# Minibinder substitutions against Nodulation protein L

The target was Nodulation protein L.

Target sequence: MEKTQKQKMLAGELYDAGDAEIQADLVSACAWMVKYNASLGAAVQDRLSLLRERLARVGDGAVVRPPFHCDYGFNISLGSGVFLNYKCVILDVVGVSIGDKTQIGPGVQILTADHPRDSASREAGLEFGRPVRIGRNVWIGGGALILPGVTIGDDAVIGAGSVVTRDVGAGQTVVGNPAKPRPARPQASRGGQSRN

Starting binder sequence: SWKDKLDEIMDNINNDPETRKELKEQLREGMKDAADKIDEDDLADLLEDLDKVDDDDALFIVLTYFRYLMREAEKKQ

Modelled complex:
């Protein structure tokens, strides 16, 4: 049996983005986003319930500050204690996961949508997704762009405004466009106390 | 619950081929245990896709596709 366009999309295969079923899912996501983005003043538990209606997984203590935008929502998994600041965008054509306690600055964009390199396939309207996996306890500075297919290891640091085009190793700090590894800035001394 | 199991598999994907083998088997067993909840043709497609998995991105895609189908089945109950 031949896969539907939605089945192809979810399987990471080339699909026709103009498909009626897929367009209906986009409309449904838009309706949810209107409701979610009106909830800035709502109680924290009410916003969490709205996230759980739409996203694949929302761990306890997760916070997503409106406005928030996504393609579908149902391909997004957030671990416990994840924090997304204002104006984040997640294009979840295929899965996006964000591990426990990861903190994401305002205006960060996480993109899974990609396009074939040959012009005939693009002319035909074909697209595909490459997943994004972000580990635990990652810090992503505001305004960063995370490109399709990137894996960011646990404890990594992404500098503000960076364009992450390749995987980032656990504990690694990257900055720039394209983002490149840098040594982490020194923390307070081992005997010192952090100021929070 | 199946949600907890899928969360555990997802959280353990760690760019290690030996771990990937173990997670593939856990996912395969979960798919077979869900056979009475998911459309037979969808499940067959998932198991075929899982057999082809040879990197963590492919594993993650199959996992999230299975999670989607389980949530859709839950809505119809």
């Amino acid at each position: 049996m031949e896969k539907t366009q939605k089945q192809k999309m979810l399987a990471g295969e080339l699909y026709d983005a103009g498909d009626a079923e897929i367009q209906a899912d986009l409309v449904s996501a838009c309706a949810w986003m209107v409701k979610y983005n009106a909830s800035l003043g709502a109680a924290v538990q009410d916003r969490l319930s709205l996230l759980r209606e739409r996203l694949a997984r929302v761990g306890d203590g997760a916070v997503v500050r409106p406005p928030f935008h996504c393609d579908y929502g149902f391909n997004i998994s957030l671990g416990s204690g994840v924090f997304l600041n204002y104006k984040c965008v997640i294009l979840d054509v295929v899965g996006v996961s964000i591990g426990d306690k990861t903190q994401i600055g305002p205006g960060v964009q996480i993109l899974t949508a990609d396009h074939p390199r040959d012009s005939a396939s693009r002319e035909a309207g074909l697209e595909f997704g490459r997943p994004v996996r972000i580990g635990r306890n990652v810090w992503i500075g505001g305004g960063a762009l995370i490109l399709p297919g990137v894996t960011i290891g646990d404890d990594a640091v992404i500098g503000a405004g960076s364009v992450v085009t390749r995987d980032v190793g656990a504990g690694q700090t990257v900055v720039g466009n394209p983002a490149k590894p840098r040594p982490a800035r020194p923390q307070a001394s081992r005997g010192g106390q952090s100021r929070n | 619950s199946w949600k907890d199991k899928l969360d555990e598999i997802m959280d353990n994907i760690n760019n290690d081929p030996e771990t990937r083998k173990e997670l593939k088997e856990q996912l395969r067993e979960g798919m077979k245990d869900a056979a009475d909840k998911i459309d037979e043709d969808d499940l067959a497609d998932l198991l075929e896709d899982l057999d082809k998995v040879d990197d963590d991105d492919a594993l993650f895609i199959v996992l999230t596709y299975f999670r989607y189908l389980m949530r859709e089945a839950e809505k119809k109950q």

Every structure and outcome here was computed, and none came from a measurement.

## Helices 3 and 4 of the binder

The first mutant combined the binder substitutions D49E, F60V and T64I. On helix 3, D49 had formed a salt bridge with target K3, close to the like-charged E13. On helix 4, F60 had rested against target G95, V96, S97, P131 and R133, and T64 against G95.

Predicted affinity for the target: much worse. The mutant could not be placed reliably on the target. Valine may have been too small to cover the phenylalanine's patch, but the three effects could not be separated.

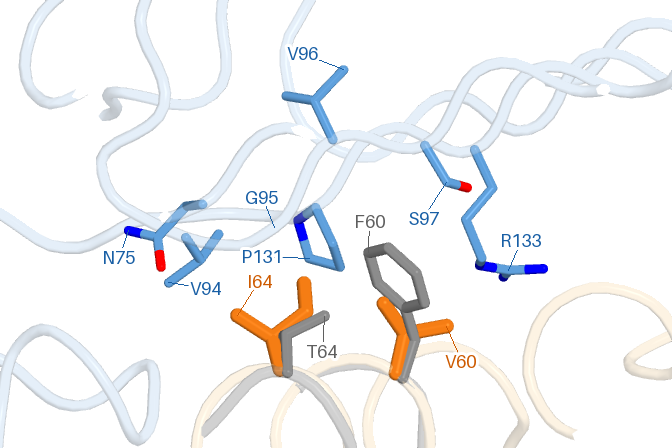
F60V and T64I overlaid on the earlier pose near target G95, V96, S97, P131 and R133, with old side chains gray, new ones orange and target residues blue. Each close-up shows one of several predicted models, with close polar atoms joined by dashes; a bond that most other predictions lack is treated as absent in the text.

D42E lengthened a helix 3 aspartate that had hydrogen-bonded to target Q7. Honestly, the mutant looked like a large step backward in the prediction. E42 only grazed Q7, and binder R67 now lay near the like-charged target R57. The lost bond and added repulsion may both have contributed in this sequence context.

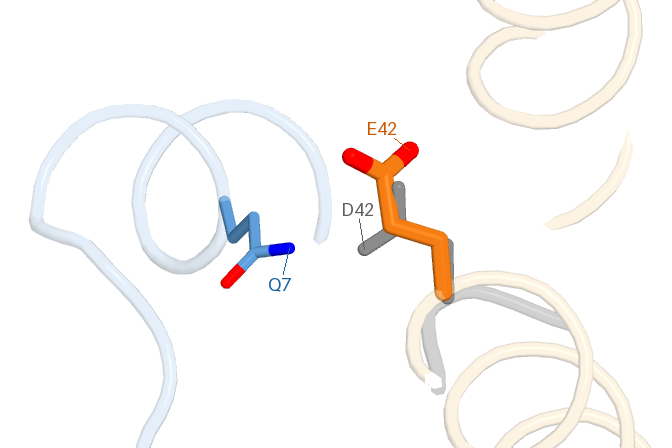
D42E beside target Q7.

## Around target R57 and the G95–S97 patch

D7S, Y68W and R71S came together. On helix 1, D7 had lain against target R57 in a salt bridge. On helix 4, Y68 had hydrogen-bonded to target K6 and touched K6, L10 and F74, while R71 had bonded to the backbone of target L55 and A56 and leaned on A56.

Under these substitutions, predicted affinity fell steeply, and no dependable binding arrangement emerged. Removing several polar anchors at once was a plausible cause, though no single substitution could be blamed.

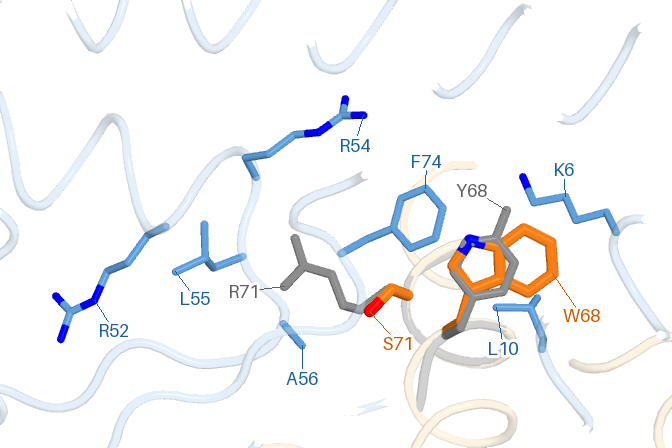
Y68W and R71S overlaid on the earlier pose, with target K6, L10, L55, A56 and F74.

D7E kept the negative charge that had paired with target R57 and added one methylene group. Modelled affinity for the target: sharply reduced. The binder's placement became uncertain, leaving no contacts to interpret. Charge alone was apparently insufficient, perhaps because the salt bridge depended on aspartate's shorter reach.

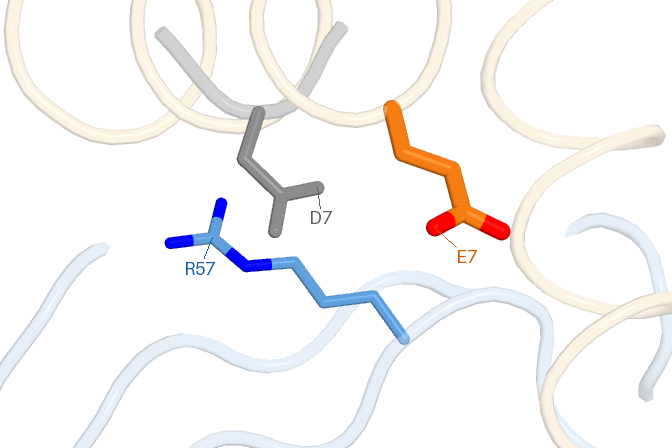
D7E overlaid on the earlier pose, beside target R57.

F60Y added a hydroxyl to the binder ring that had covered target G95, V96, S97, P131 and R133. Frankly, the modelled mutant looked like a major setback, and it had no convincing position on the target. The hydroxyl may have lacked room, or been buried without a hydrogen-bond partner.

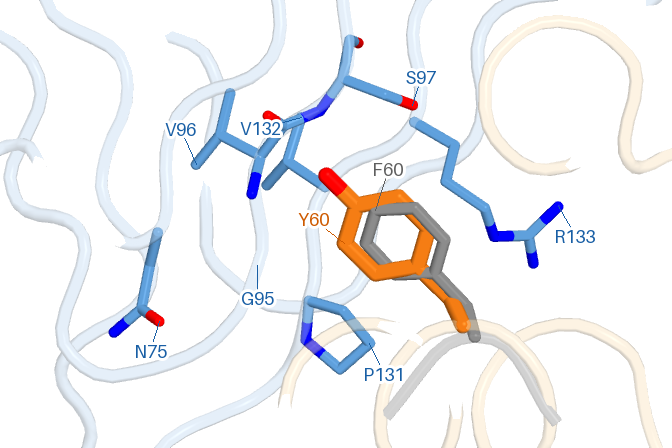
F60Y overlaid on the earlier pose, among target G95, V96, S97, P131 and R133.

F60Y was then combined with I61T and Y65R. Next to the F60 patch, binder I61 had touched target A11, G12 and P131, and binder Y65 had lain along Q7, L10 and A11 of the target's N-terminal helix.

With all three, expected affinity dropped far below that of the starting design, still the running best. No reliable complex was obtained. F60Y alone had done similar damage, so the result said little about its companions.

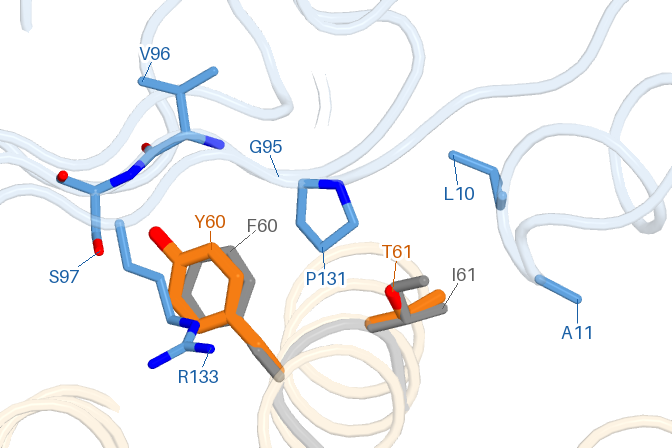
F60Y and I61T overlaid on the earlier pose, with target A11, G95, S97, P131 and R133.

## The two ends of helix 4

D57N replaced an acid with its amide near the start of helix 4. Binder D57 had touched target P131 and formed a salt bridge with R133. Predicted affinity for the target: improved, making this mutant the running best.

N57 stayed against P131 and hydrogen-bonded to both R133 and the backbone of target G149. An amide can donate as well as accept hydrogen bonds, which may have helped while that backbone was within reach.

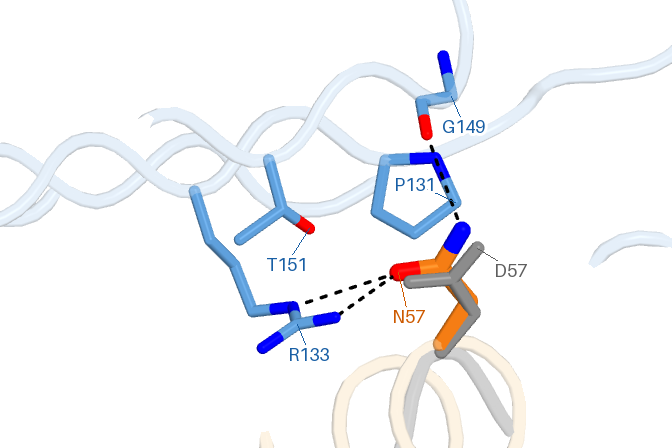
D57N with target P131, R133, G149 and T151.

R71D reversed a charge at the other end of the helix, where R71 had bonded to the backbone of target L55 and touched A56. In plain terms, the prediction looked like a step backward. D71 made no lasting contact, although binder R67 picked up a hydrogen bond to the A56 backbone. Aspartate was probably too short, and it could not donate to a backbone carbonyl.

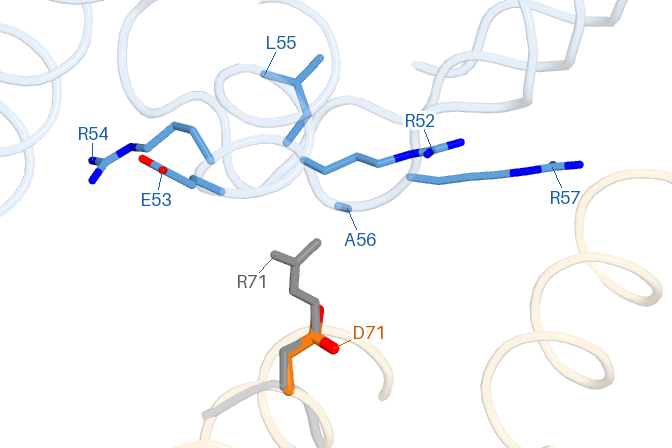
R71D beside the target stretch from R52 to R57.

F60W put a larger ring on the binder where phenylalanine had met target G95, V96, S97, P131 and R133. Under F60W, computed affinity went down sharply, and the binding geometry was left in doubt. Together with F60Y, this suggested a closely fitted site with little room for a bigger aromatic.

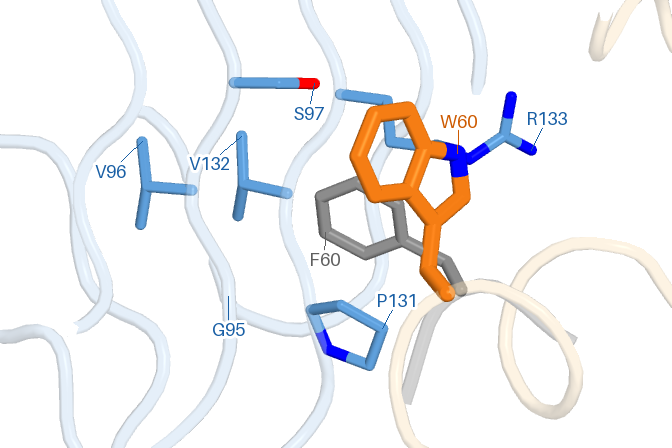
F60W among target G95, V96, S97, P131 and R133.

R71Y exchanged the binder arginine that had engaged target L55 and A56 for an aromatic residue. Expected affinity for the target: worsened. Y71 only brushed target E53, and binder T64 lost its contact with target G95. Like aspartate, tyrosine seemed unable to match arginine's flexible reach toward the backbone.

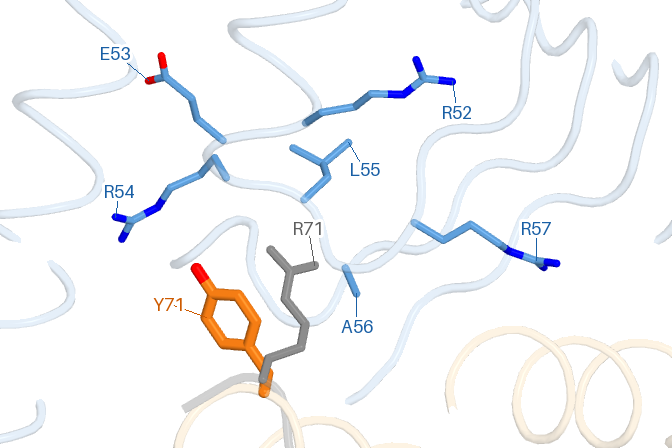
R71Y near target E53, L55 and A56.

D56F placed a hydrophobic ring on helix 4, at a position where aspartate had only skimmed target R133. Honestly, the mutant looked far weaker in the prediction, with no trustworthy docked arrangement. So faint an original contact did not explain the loss. The acid may have offered longer-range attraction to R133 or stabilized the start of its helix.

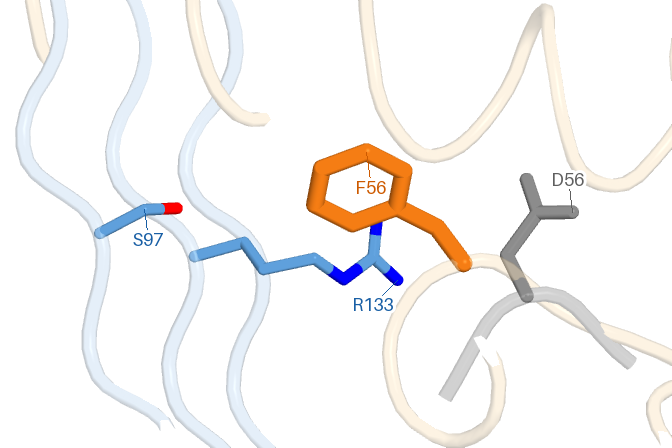
D56F overlaid on the earlier pose, near target S97 and R133.

## Helix 1 and the neighboring face of helix 4

D7K, N57Q and R71I changed three polar binder sites. D7 had paired with target R57, N57 had engaged target P131, R133 and G149, and R71 had reached target L55 and A56.

Under this combination, predicted affinity plunged and the binding mode was unresolved. Lysine facing target R57 would probably have been repelled, and isoleucine had no side-chain hydrogen bond to offer, but each substitution's share remained unknown.

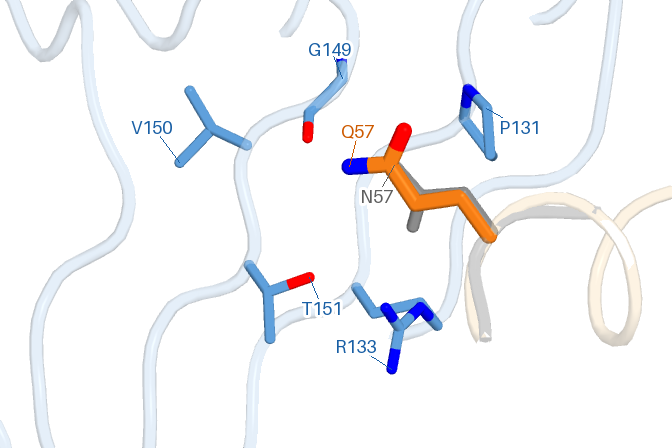
N57Q overlaid on the earlier pose, with target P131, R133 and G149.

R67E reversed the charge of a helix 4 residue that, in the running best, had made only glancing contact with target A56, R57 and S77. Computed affinity for the target: greatly worsened. The model gave no firm placement. The contacts offered no clear explanation, since an acid near target R57 might have seemed favorable on charge alone.

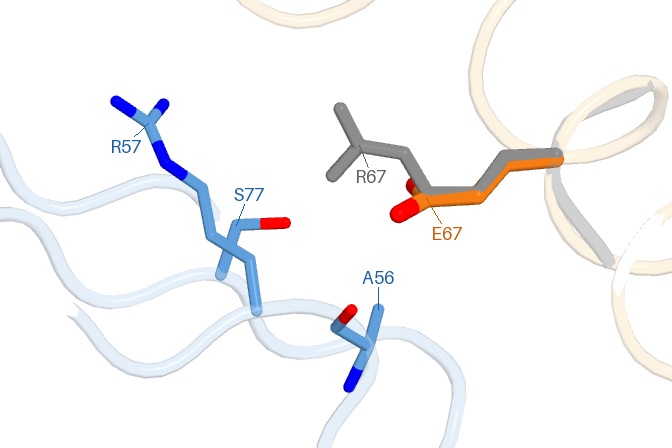
R67E overlaid on the earlier pose, near target A56, R57 and S77.

M10Y altered the helix 1 methionine that had rested on the target strand residues S77 and S97. Frankly, this looked like a loss in predicted binding, and the D57N design remained the running best. Y10 held no persistent contact. Elsewhere, binder T64 gained a contact with target N75, and binder D41 lost one with target M1. Flexible methionine probably followed the strand surface better than a rigid ring.

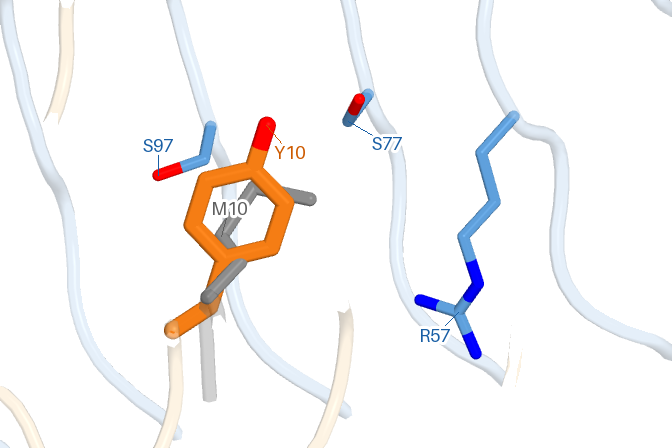
M10Y with target R57, S77 and S97.

## The target's N-terminal segment and the P131 edge

Y65R was tried alone, replacing the binder tyrosine that had lain along target Q7, L10 and A11. Under Y65R, predicted affinity went up, and the substitution joined D57N in the running best.

R65 still covered L10 and A11, though it sat near the like-charged target K3. Binder I61 traded target G12 for V94, and binder R67 bonded to the backbone of target A56, while binder D45 and T64 lost contact with target K3 and G95, respectively. Arginine's long aliphatic stem probably stood in for the ring, but these mixed changes did not clearly explain the gain.

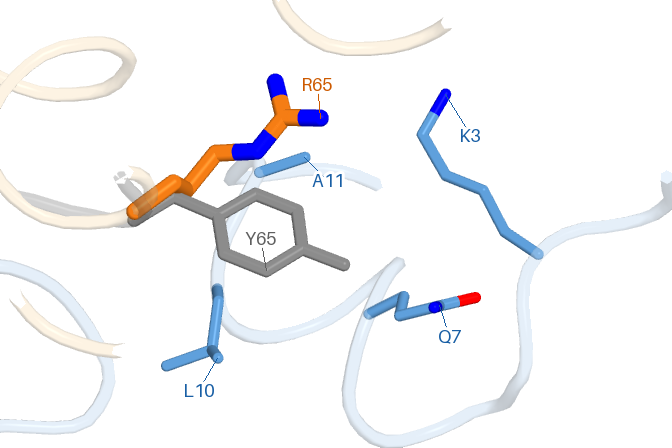
Y65R with target K3, Q7, L10 and A11.

D42E, D45L and L47F all fell on helix 3. D42 had hydrogen-bonded to target Q7, D45 had scarcely reached target M1, and L47 had made no regular target contact. Predicted affinity for the target: improved. All three were carried into the running best.

E42 both bonded to Q7 and lay against it, L45 rested on target K3, and F47 stayed out of steady contact. Binder T64 and R71 regained target G95 and A56, respectively, while the I61 contact with target V94 and the R67 bond to target A56 disappeared. Leucine may have suited the hydrocarbon portion of K3, but no substitution could be credited alone. D42E had been very damaging in the starting design, so its effect apparently depended on the surrounding sequence.

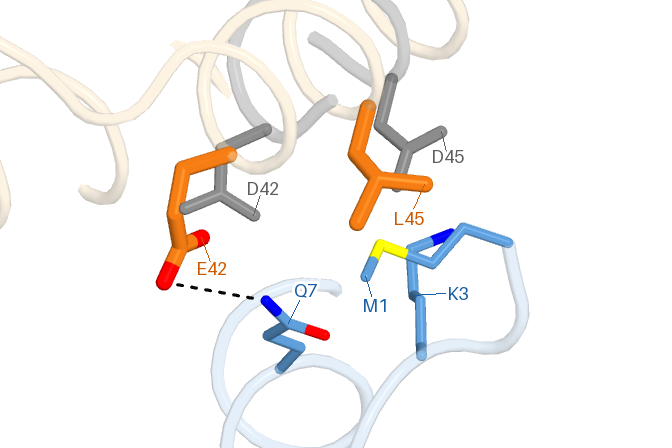
D45L and D42E with target M1, K3 and Q7.

N57D restored the binder's original aspartate. In the running best, N57 had touched target P131 and bonded to R133, but no longer to G149. Honestly, the mutant looked like a wash in the prediction, and N57 was kept.

D57 retained the P131 contact and formed a salt bridge with R133. The amide's earlier advantage may have relied on the G149 bond, without which the two residues served about equally well.

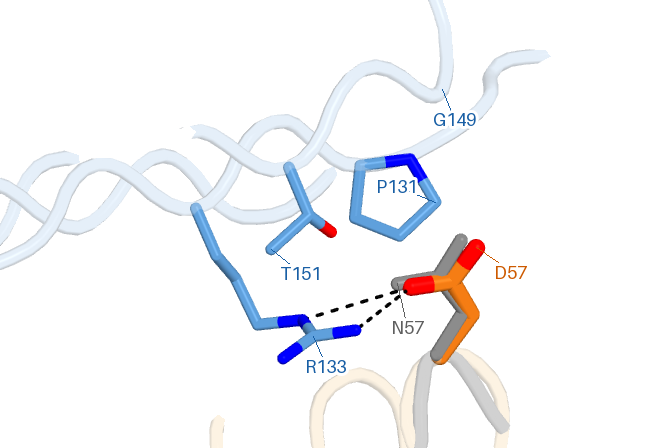
N57D with target P131, R133, G149 and T151.

R65A cut back to a methyl group the binder side chain that had covered target L10 and A11 near K3. Under R65A, modelled affinity fell a long way, and no well-defined complex remained. Tyrosine and arginine could both span this patch, so losing that coverage probably outweighed any relief from repulsion by K3.

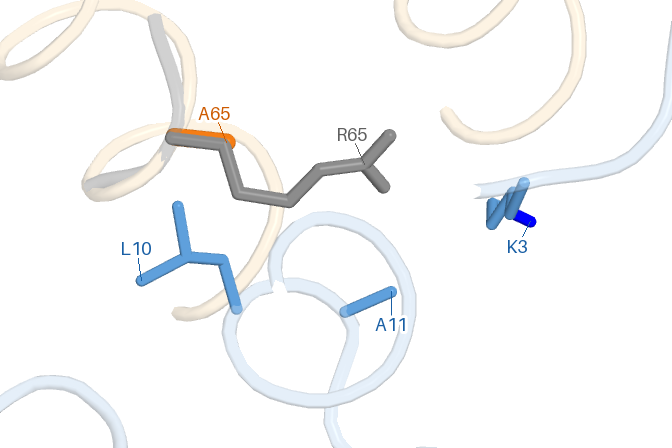
R65A overlaid on the earlier pose, with target K3, L10 and A11.

## The whole interface

The best design overall carried D42E, D45L, L47F, D57N and Y65R. It was predicted to bind far better than the starting design, with a confidently modelled interface.

Final binder sequence: SWKDKLDEIMDNINNDPETRKELKEQLREGMKDAADKIDEDELALLFEDLDKVDDDNALFIVLTRFRYLMREAEKKQ

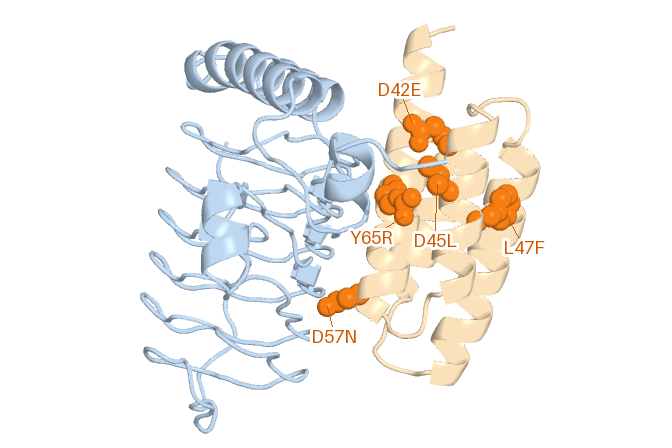
The whole final complex, with the target pale blue, the binder pale orange and side chains that differ from the start as orange spheres.

The predictions favored an interface built around binder helix 4. Position 60 called for phenylalanine against target G95–S97, P131 and R133. Position 65 needed a side chain long enough to cover target L10 and A11, with arginine preferred over tyrosine. Binder I61, T64 and Y68 added packing, though none was varied alone. At the helix ends, the models favored asparagine at 57 facing target R133, with aspartate comparable in the final context, and arginine at 71 reaching the target backbone around L55.

On helix 1, the preferences were a short acid at 7 for target R57, which binder D11 also engaged, and flexible methionine at 10 for target S77 and S97. On helix 3, E42, L45 and F47 were favored as a set, with the first two meeting target Q7 and K3 and D49 keeping its salt bridge to K3.

The predictions argued against larger aromatics at binder position 60, alanine at 65, tyrosine at 10, aspartate or tyrosine at 71, and glutamate at 7 or, by itself in the starting design, at 42. They also favored keeping D56 and R67, where the substitutions tried were very costly despite only slight contact with the target.